Target, a SnoaL-like polyketide cyclase from Halomonas: MHSENSSFDLYHPGATVNIPGGDSINGHGDIDRFCLGYLASFPDADFRVEHLIINRDPGQPVRLAMRWTMRATHGGWGHFGAPTGAPFYIMGLSHAHMVDGRVTQEWITVDEVAVWKQLLAHEVARDA

Starting nanobody binder, numbered sequentially along the chain: QVQLQESGGGLVQAGGSLRLSCAASGTPIRNRPMGWYRQAPGKERELVASIAIDDYTNYADSVKGRFTISRDNAKNTVYLQMNSLKPEDTAVYYCAVLRFFGLLGRGLVAYWGQGTQVTVSS

The predicted pose of the binder on its target:
Amino acid sequence: MHSENSSFDLYHPGATVNIPGGDSINGHGDIDRFCLGYLASFPDADFRVEHLIINRDPGQPVRLAMRWTMRATHGGWGHFGAPTGAPFYIMGLSHAHMVDGRVTQEWITVDEVAVWKQLLAHEVARDA
Amino acid sequence: QVQLQESGGGLVQAGGSLRLSCAASGTPIRNRPMGWYRQAPGKERELVASIAIDDYTNYADSVKGRFTISRDNAKNTVYLQMNSLKPEDTAVYYCAVLRFFGLLGRGLVAYWGQGTQVTVSS
Repeated sequence: MHSENSSFDLYHPGATVNIPGGDSINGHGDIDRFCLGYLASFPDADFRVEHLIINRDPGQPVRLAMRWTMRATHGGWGHFGAPTGAPFYIMGLSHAHMVDGRVTQEWITVDEVAVWKQLLAHEVARDA
Repeated sequence: QVQLQESGGGLVQAGGSLRLSCAASGTPIRNRPMGWYRQAPGKERELVASIAIDDYTNYADSVKGRFTISRDNAKNTVYLQMNSLKPEDTAVYYCAVLRFFGLLGRGLVAYWGQGTQVTVSS
């Protein structure tokens, strides 16, 4: 895998990704770090694209809408702290703009309430 | 279960042409970024061509003007047309589905094909 092949990357080097909580991140390094937090938490993730719509309207950038899901076990240190062993199901949505084959802007929403509910329910069950 | 099966490799003389095919099953490719990689003996696997979700194509400098990536969404198949082949193009060629979720990072390969050997004799 070429880690330095920016001409083939899906994201524009200046891409902005609007992440949960109203924050945004910019550029390949920040995007990689954000995503590694999730991947490290869920090394066994079973990831699925459930639905993808592409708008190719004249005079506008290509626009994407995607619904995705992920099933995993909280098996690693990452975005959600010390591994708990909890089974996880996550649903999310993404919208993106593309120019010349690369994402220039993306908006990601993740059902983080469901994530924290699953963590808390697992901890309560273990303590009972 | 996403599976990728390459075909169309073989032995060809320098200056010749080959067309590689990659048949996908288990997912539609029409809205996926796809790539062709190659690995020569003793070298690291390198990306040679990609086709983005919006069908924009990109190529490594070493193959620009000689290779063309395309896809046929009805056949769920990706192609690599290789013209003006050189001995240095000798490698195992792999089809790949590239990962596309901002949450899961950029440019990572989600699924690899089995590979097909291309040998270019001088």

All structures and outcomes here are computed rather than measured, and real binding may differ.

## Round 1: position 53

What does proline in place of the binder's Ile53, in CDR2, do?

Prediction: The variant is inferior by the score, so the starting design remains the parent sequence. Ile53 rests against target Ile54, Leu64 and Met98, and its backbone hydrogen-bonds to target Arg56. With proline, the binder cannot be placed reliably. Proline's rigid ring and missing amide hydrogen may disturb the loop.

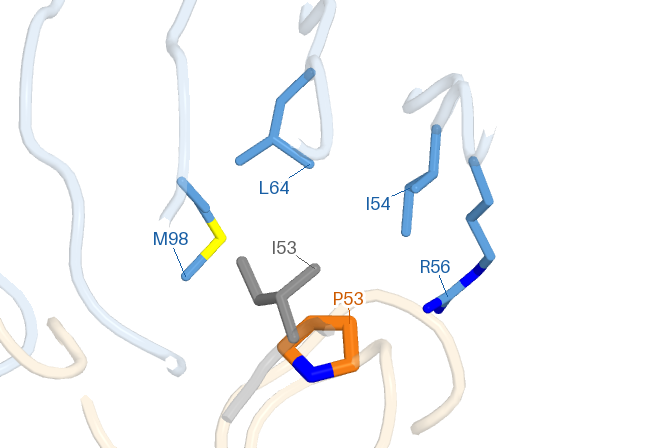
Proline (orange) in place of Ile53 (gray), overlaid on the earlier pose, with target Ile54, Arg56, Leu64 and Met98 (blue). Only one of the repeated predictions is pictured each time, with dashes for its possible hydrogen bonds; some don't hold up in repeat predictions, and the text doesn't count them.

## Round 2: positions 31 and 58

What about tyrosine in place of Asn31 in CDR1, together with arginine in place of Asn58 in CDR2?

Prediction: Far superior by the score, this design becomes the parent sequence. Asn31 touches target Leu52 and Ile54, whereas the broader tyrosine lies across Val49, His51 and Leu52 of the same strand. Asn58 only grazes target Ser7, while arginine hydrogen-bonds to the backbone of target Asp100 and meets target Arg102 despite their like charges. Binder Pro33 also gains contact with target Phe8, and binder Asp55 a salt bridge with target Arg56. Neither mutation can be credited alone.

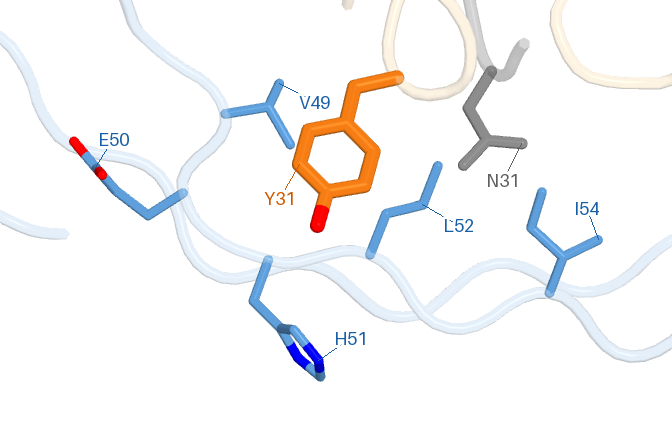
Tyrosine in place of Asn31, with target Val49, His51, Leu52 and Ile54.

## Round 3: position 98

How does tyrosine in place of Leu98, in CDR3, fare?

Prediction: It is superior by the score and is carried forward. Both side chains contact target Phe8, and an aromatic partner may suit that ring better. Elsewhere, binder Leu103 loses contact with target Met70.

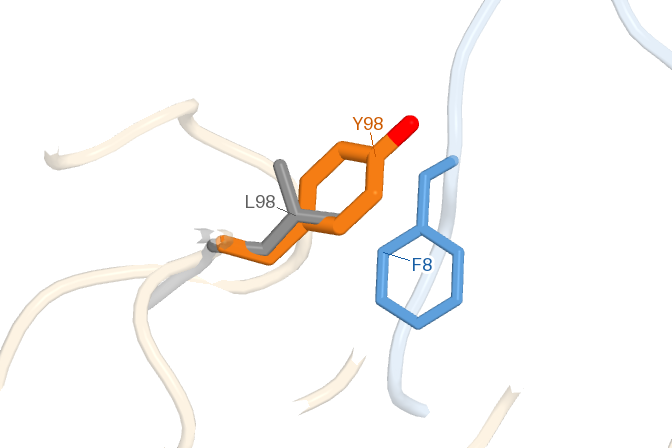
Tyrosine in place of Leu98, with target Phe8.

## Round 4: position 54

What follows from tyrosine in place of Asp54, in CDR2?

Prediction: The result is inferior by the score and is dropped. Aspartate touches target Val62 and Met98 and makes hydrogen bonds with target Arg56 and Gly101. Tyrosine gives up those bonds and lies against target Ile54, Leu64 and Met98. The binder shifts, perhaps to fit the ring, and its Asp55 loses the salt bridge.

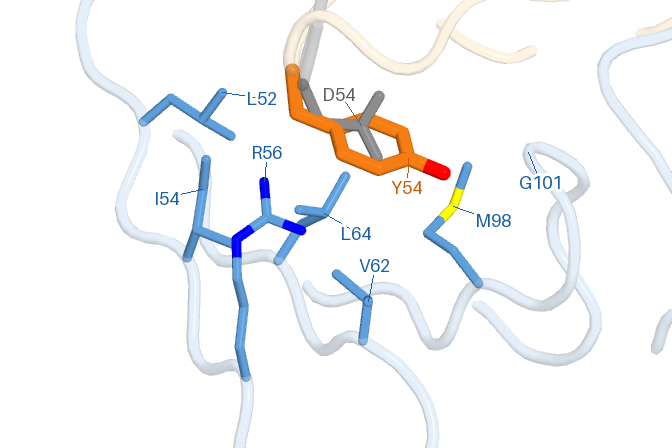
Tyrosine in place of Asp54, the old binder overlaid on the new pose, with target Ile54, Arg56, Met98 and Gly101.

## Round 5: position 31

Does histidine in place of Tyr31, in CDR1, make a difference?

Prediction: The two are about level by the score, and tyrosine stays. Of target Val49, His51 and Leu52, the smaller ring keeps only Leu52. Binder Asp54 also loses its bond to target Gly101, and binder Asp55 its salt bridge. The contacts do not explain why this costs so little.

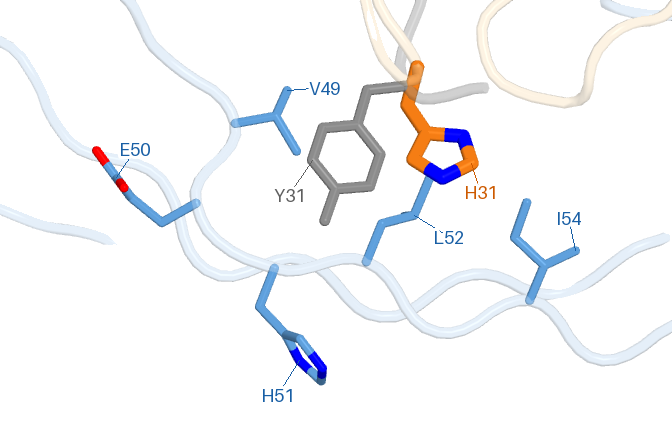
Histidine in place of Tyr31, with target Val49, His51 and Leu52.

## Round 6: position 56

What happens with arginine in place of the binder's Tyr56, in CDR2?

Prediction: By the score, little changes, and the parent sequence stands. Both residues sit against target Asp100 and Gly101. The new arginine and binder Arg58 each gain a salt bridge to Asp100, possibly offset by the cost of drawing charges out of water.

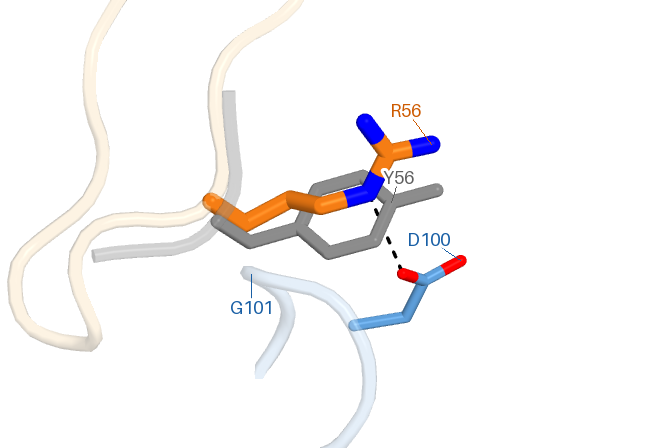
Arginine in place of Tyr56, with target Asp100 and Gly101.

## Round 7: position 31

How does CDR1 respond to lysine in place of Tyr31?

Prediction: Lysine is inferior by the score and is not kept. It retains target Val49 and Leu52 and hydrogen-bonds to the backbone of target Glu50, but loses target His51. Histidine loses that contact too without penalty, so the strand may simply prefer a ring to a flexible, charged chain.

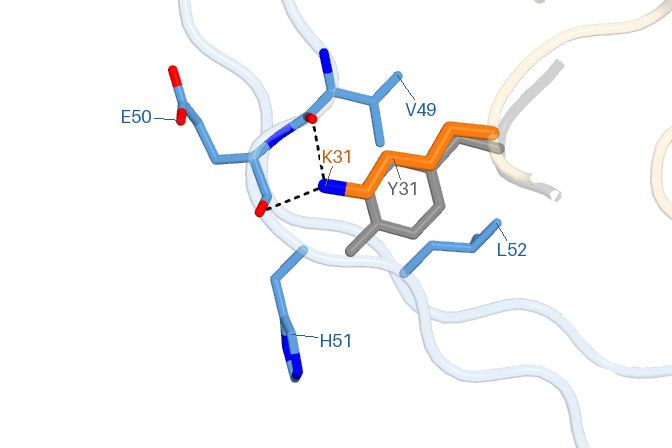
Lysine in place of Tyr31, with target Val49, Glu50, His51 and Leu52.

## Round 8: positions 58 and 100

What comes of lysine in place of Arg58 in CDR2, plus arginine in place of Phe100 in CDR3?

Prediction: The pair is far inferior by the score and is discarded. Lysine finds no lasting partner where Arg58 reaches target Asp100 and Arg102. Phe100 lies among target Leu10, Leu64 and Met66, while its replacement touches target Phe47 instead. The lost hydrogen bond, a charge beside nonpolar residues, or both could be responsible.

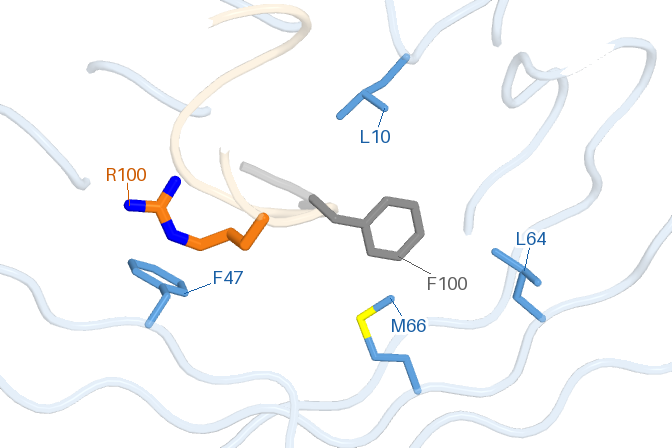
Arginine in place of Phe100, with target Leu10, Phe47, Leu64 and Met66.

## Round 9: position 100

And glycine in place of Phe100, in CDR3?

Prediction: The variant is comparable by the score, and phenylalanine stays. Contacts with target Leu10, Leu64 and Met66 dwindle to a brush with Leu10. The ring apparently contributes less than its contacts suggest.

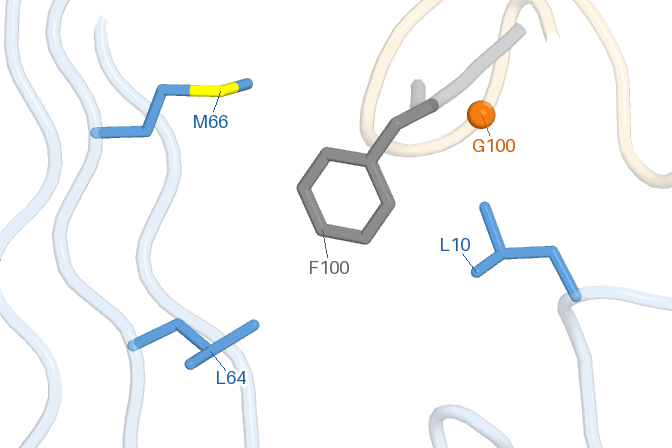
Glycine in place of Phe100, with target Leu10, Leu64 and Met66.

## Round 10: positions 50 and 103

What is the effect of lysine in place of Ser50 in CDR2, with glutamine in place of Leu103 in CDR3?

Prediction: Together they are inferior by the score, and neither is kept. Ser50 hardly reaches target Phe8, whereas lysine forms a salt bridge with target Asp9. Leu103 nestles among target Phe34, Tyr38, Trp68 and Val110, but glutamine meets only target Phe47, and the binder moves. A polar amide probably suits that hydrophobic pocket poorly, though the two effects cannot be separated.

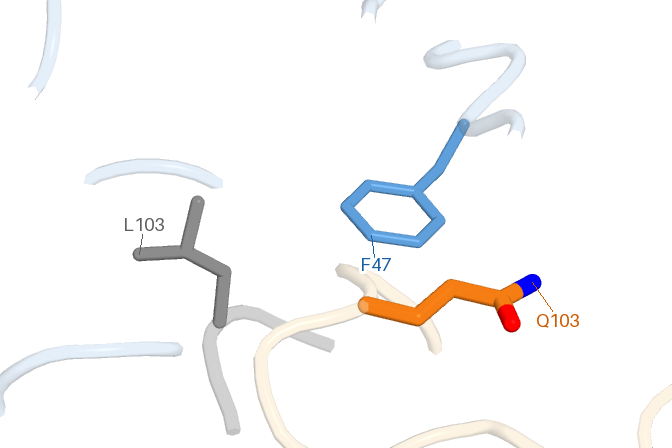
Glutamine in place of Leu103, the old binder overlaid on the new pose, with target Phe47.

## Round 11: positions 30 and 106

How about tyrosine in place of both Arg30 in CDR1 and Arg106 in CDR3?

Prediction: This design is inferior by the score, so both arginines stay. Position 30 trades a hydrogen bond to the backbone of target Leu52 for simple contact. Arg106 forms salt bridges with target Asp9 and Asp32 and hydrogen bonds with target Leu10 and His28, while tyrosine engages only Asp32. The binder shifts, and its Leu103 leaves the aromatic pocket. Losing the charged network is a plausible cause, but is not isolated.

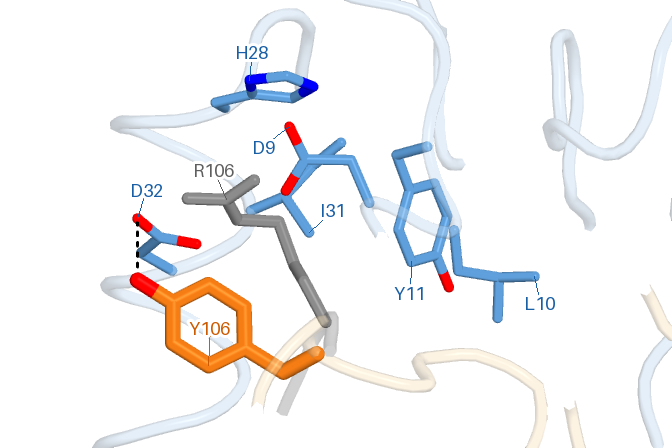
Tyrosine in place of Arg106, with target Asp9, Leu10, His28 and Asp32.

## Round 12: position 54

What does glutamate in place of Asp54, in CDR2, bring?

Prediction: By the score it is far inferior, and aspartate remains. Glutamate forms a salt bridge with target Arg56 but gives up target Met98 and the hydrogen bond to target Gly101. The binder repositions, its Asp55 losing the bridge to Arg56 and its Arg58 the bond to target Asp100. Taken with the tyrosine result, this suggests that the site needs a short side chain.

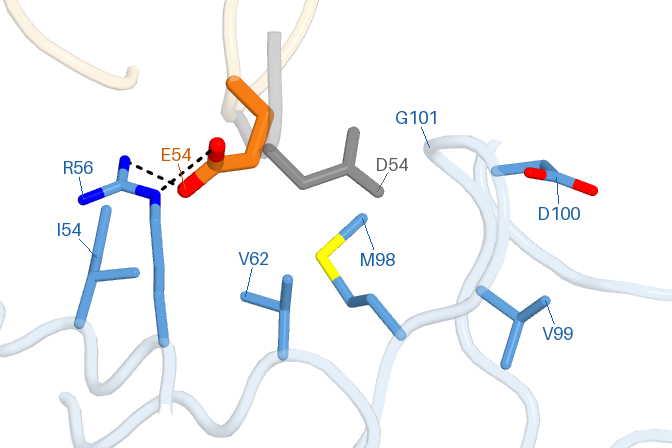
Glutamate in place of Asp54, with target Arg56, Val62, Met98 and Gly101.

## Round 13: position 55

What if CDR2 carries arginine in place of Asp55?

Prediction: The mutation is inferior by the score and is set aside. A salt bridge with target Arg56 gives way to two neighbouring positive charges, which probably repel.

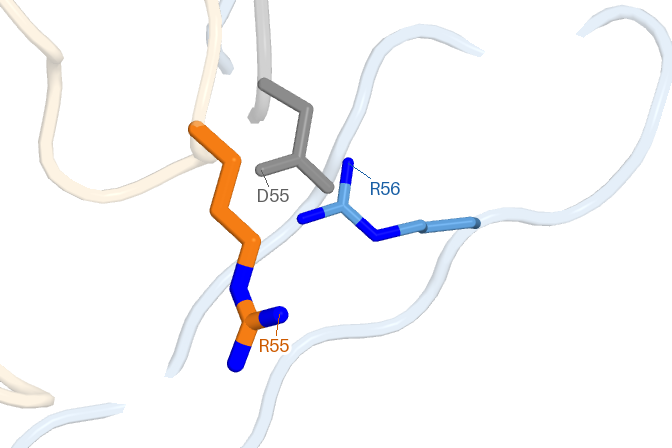
Arginine in place of Asp55, with target Arg56.

## Round 14: position 100

How does histidine in place of Phe100, in CDR3, compare?

Prediction: It roughly ties by the score, leaving the parent sequence unchanged. Histidine contacts target Phe47 and Val49 instead of Leu10, Leu64 and Met66. As with glycine, the position appears tolerant.

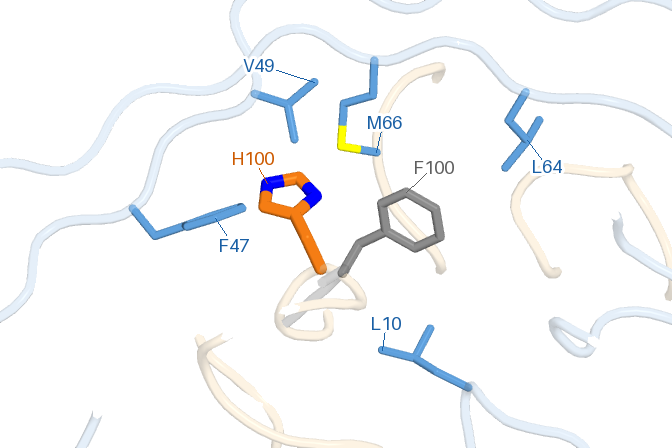
Histidine in place of Phe100, with target Leu10, Phe47, Val49, Leu64 and Met66.

## Round 15: position 59

Does threonine in place of Tyr59, in CDR2, matter?

Prediction: The design is about equal by the score, and tyrosine is retained. Tyr59 only skims target Asn5 and threonine has no stable contact, so there is probably little to lose.

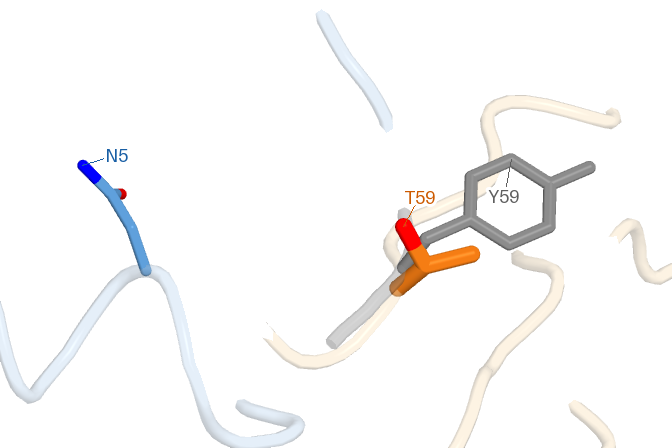
Threonine in place of Tyr59, with target Asn5.

## Round 16: position 58

What results from threonine in place of Arg58, in CDR2?

Prediction: Threonine is inferior by the score, so arginine stays. The hydrogen bond to target Asp100 and the contact with target Arg102 disappear, and binder Asp54 parts from target Met98. This single mutation suggests that arginine's reach matters in its own right.

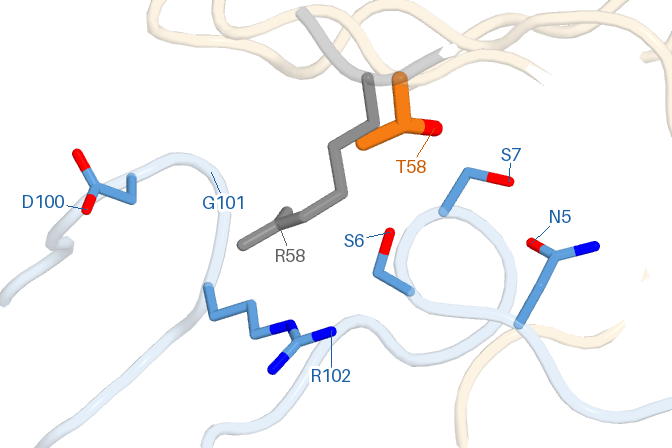
Threonine in place of Arg58, with target Asp100, Gly101 and Arg102.

## Round 17: position 110

What about glutamine in place of the binder's Ala110, in CDR3?

Prediction: The variant is superior by the score and becomes the parent sequence. Alanine makes no persistent contact, and glutamine only brushes target Asp46 and Phe47. Such faint contacts do not explain the gain.

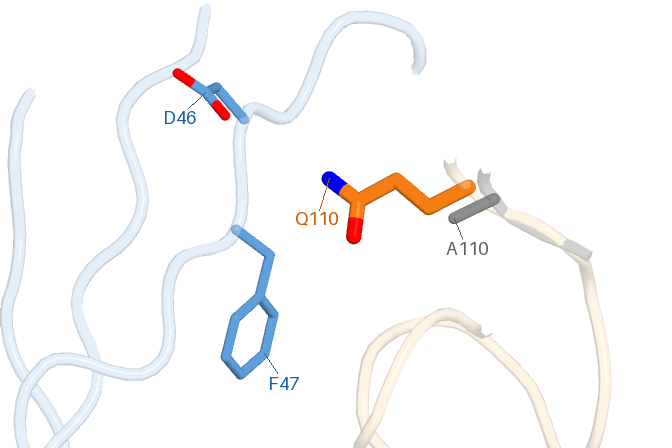
Glutamine in place of Ala110, with target Asp46 and Phe47.

## The resulting design

The best design overall is: QVQLQESGGGLVQAGGSLRLSCAASGTPIRYRPMGWYRQAPGKERELVASIAIDDYTRYADSVKGRFTISRDNAKNTVYLQMNSLKPEDTAVYYCAVYRFFGLLGRGLVQYWGQGTQVTVSS

It carries tyrosine in place of Asn31, arginine in place of Asn58, tyrosine in place of Leu98 and glutamine in place of Ala110. It is far superior to the start by the score, and its interface is predicted with confidence.

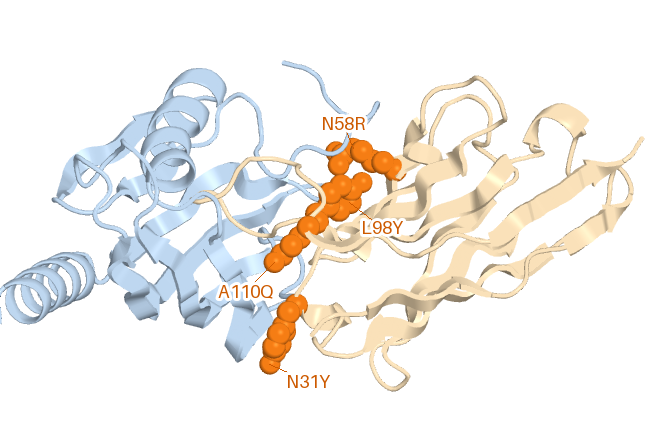
The whole final complex, with the target pale blue, the binder pale orange and side chains that differ from the start as orange spheres.

## What this target wants

In the binder's CDR1, the predictions favor a ring at 31, against the target strand around Leu52. In CDR2, they favor hydrophobic Ile53, short Asp54, acidic Asp55 facing target Arg56, and long Arg58 reaching the backbone of target Asp100.

In CDR3, they favor tyrosine at 98 beside target Phe8 and, for unclear reasons, glutamine at 110. Binder Phe101, Leu103 and Leu104 cover the target's hydrophobic surface around Phe47 and Trp68, while binder Arg106 pairs with target Asp9 and Asp32. The evidence here is weaker, since 101 and 104 are never varied and 103 and 106 change only alongside other mutations.

Binder positions 56, 59 and 100 tolerate the single mutations tried. The predictions argue against lysine at 31, proline at 53, larger residues at 54, positive charge at 55 and threonine at 58, and more tentatively against a polar residue at 103 or an uncharged one at 106.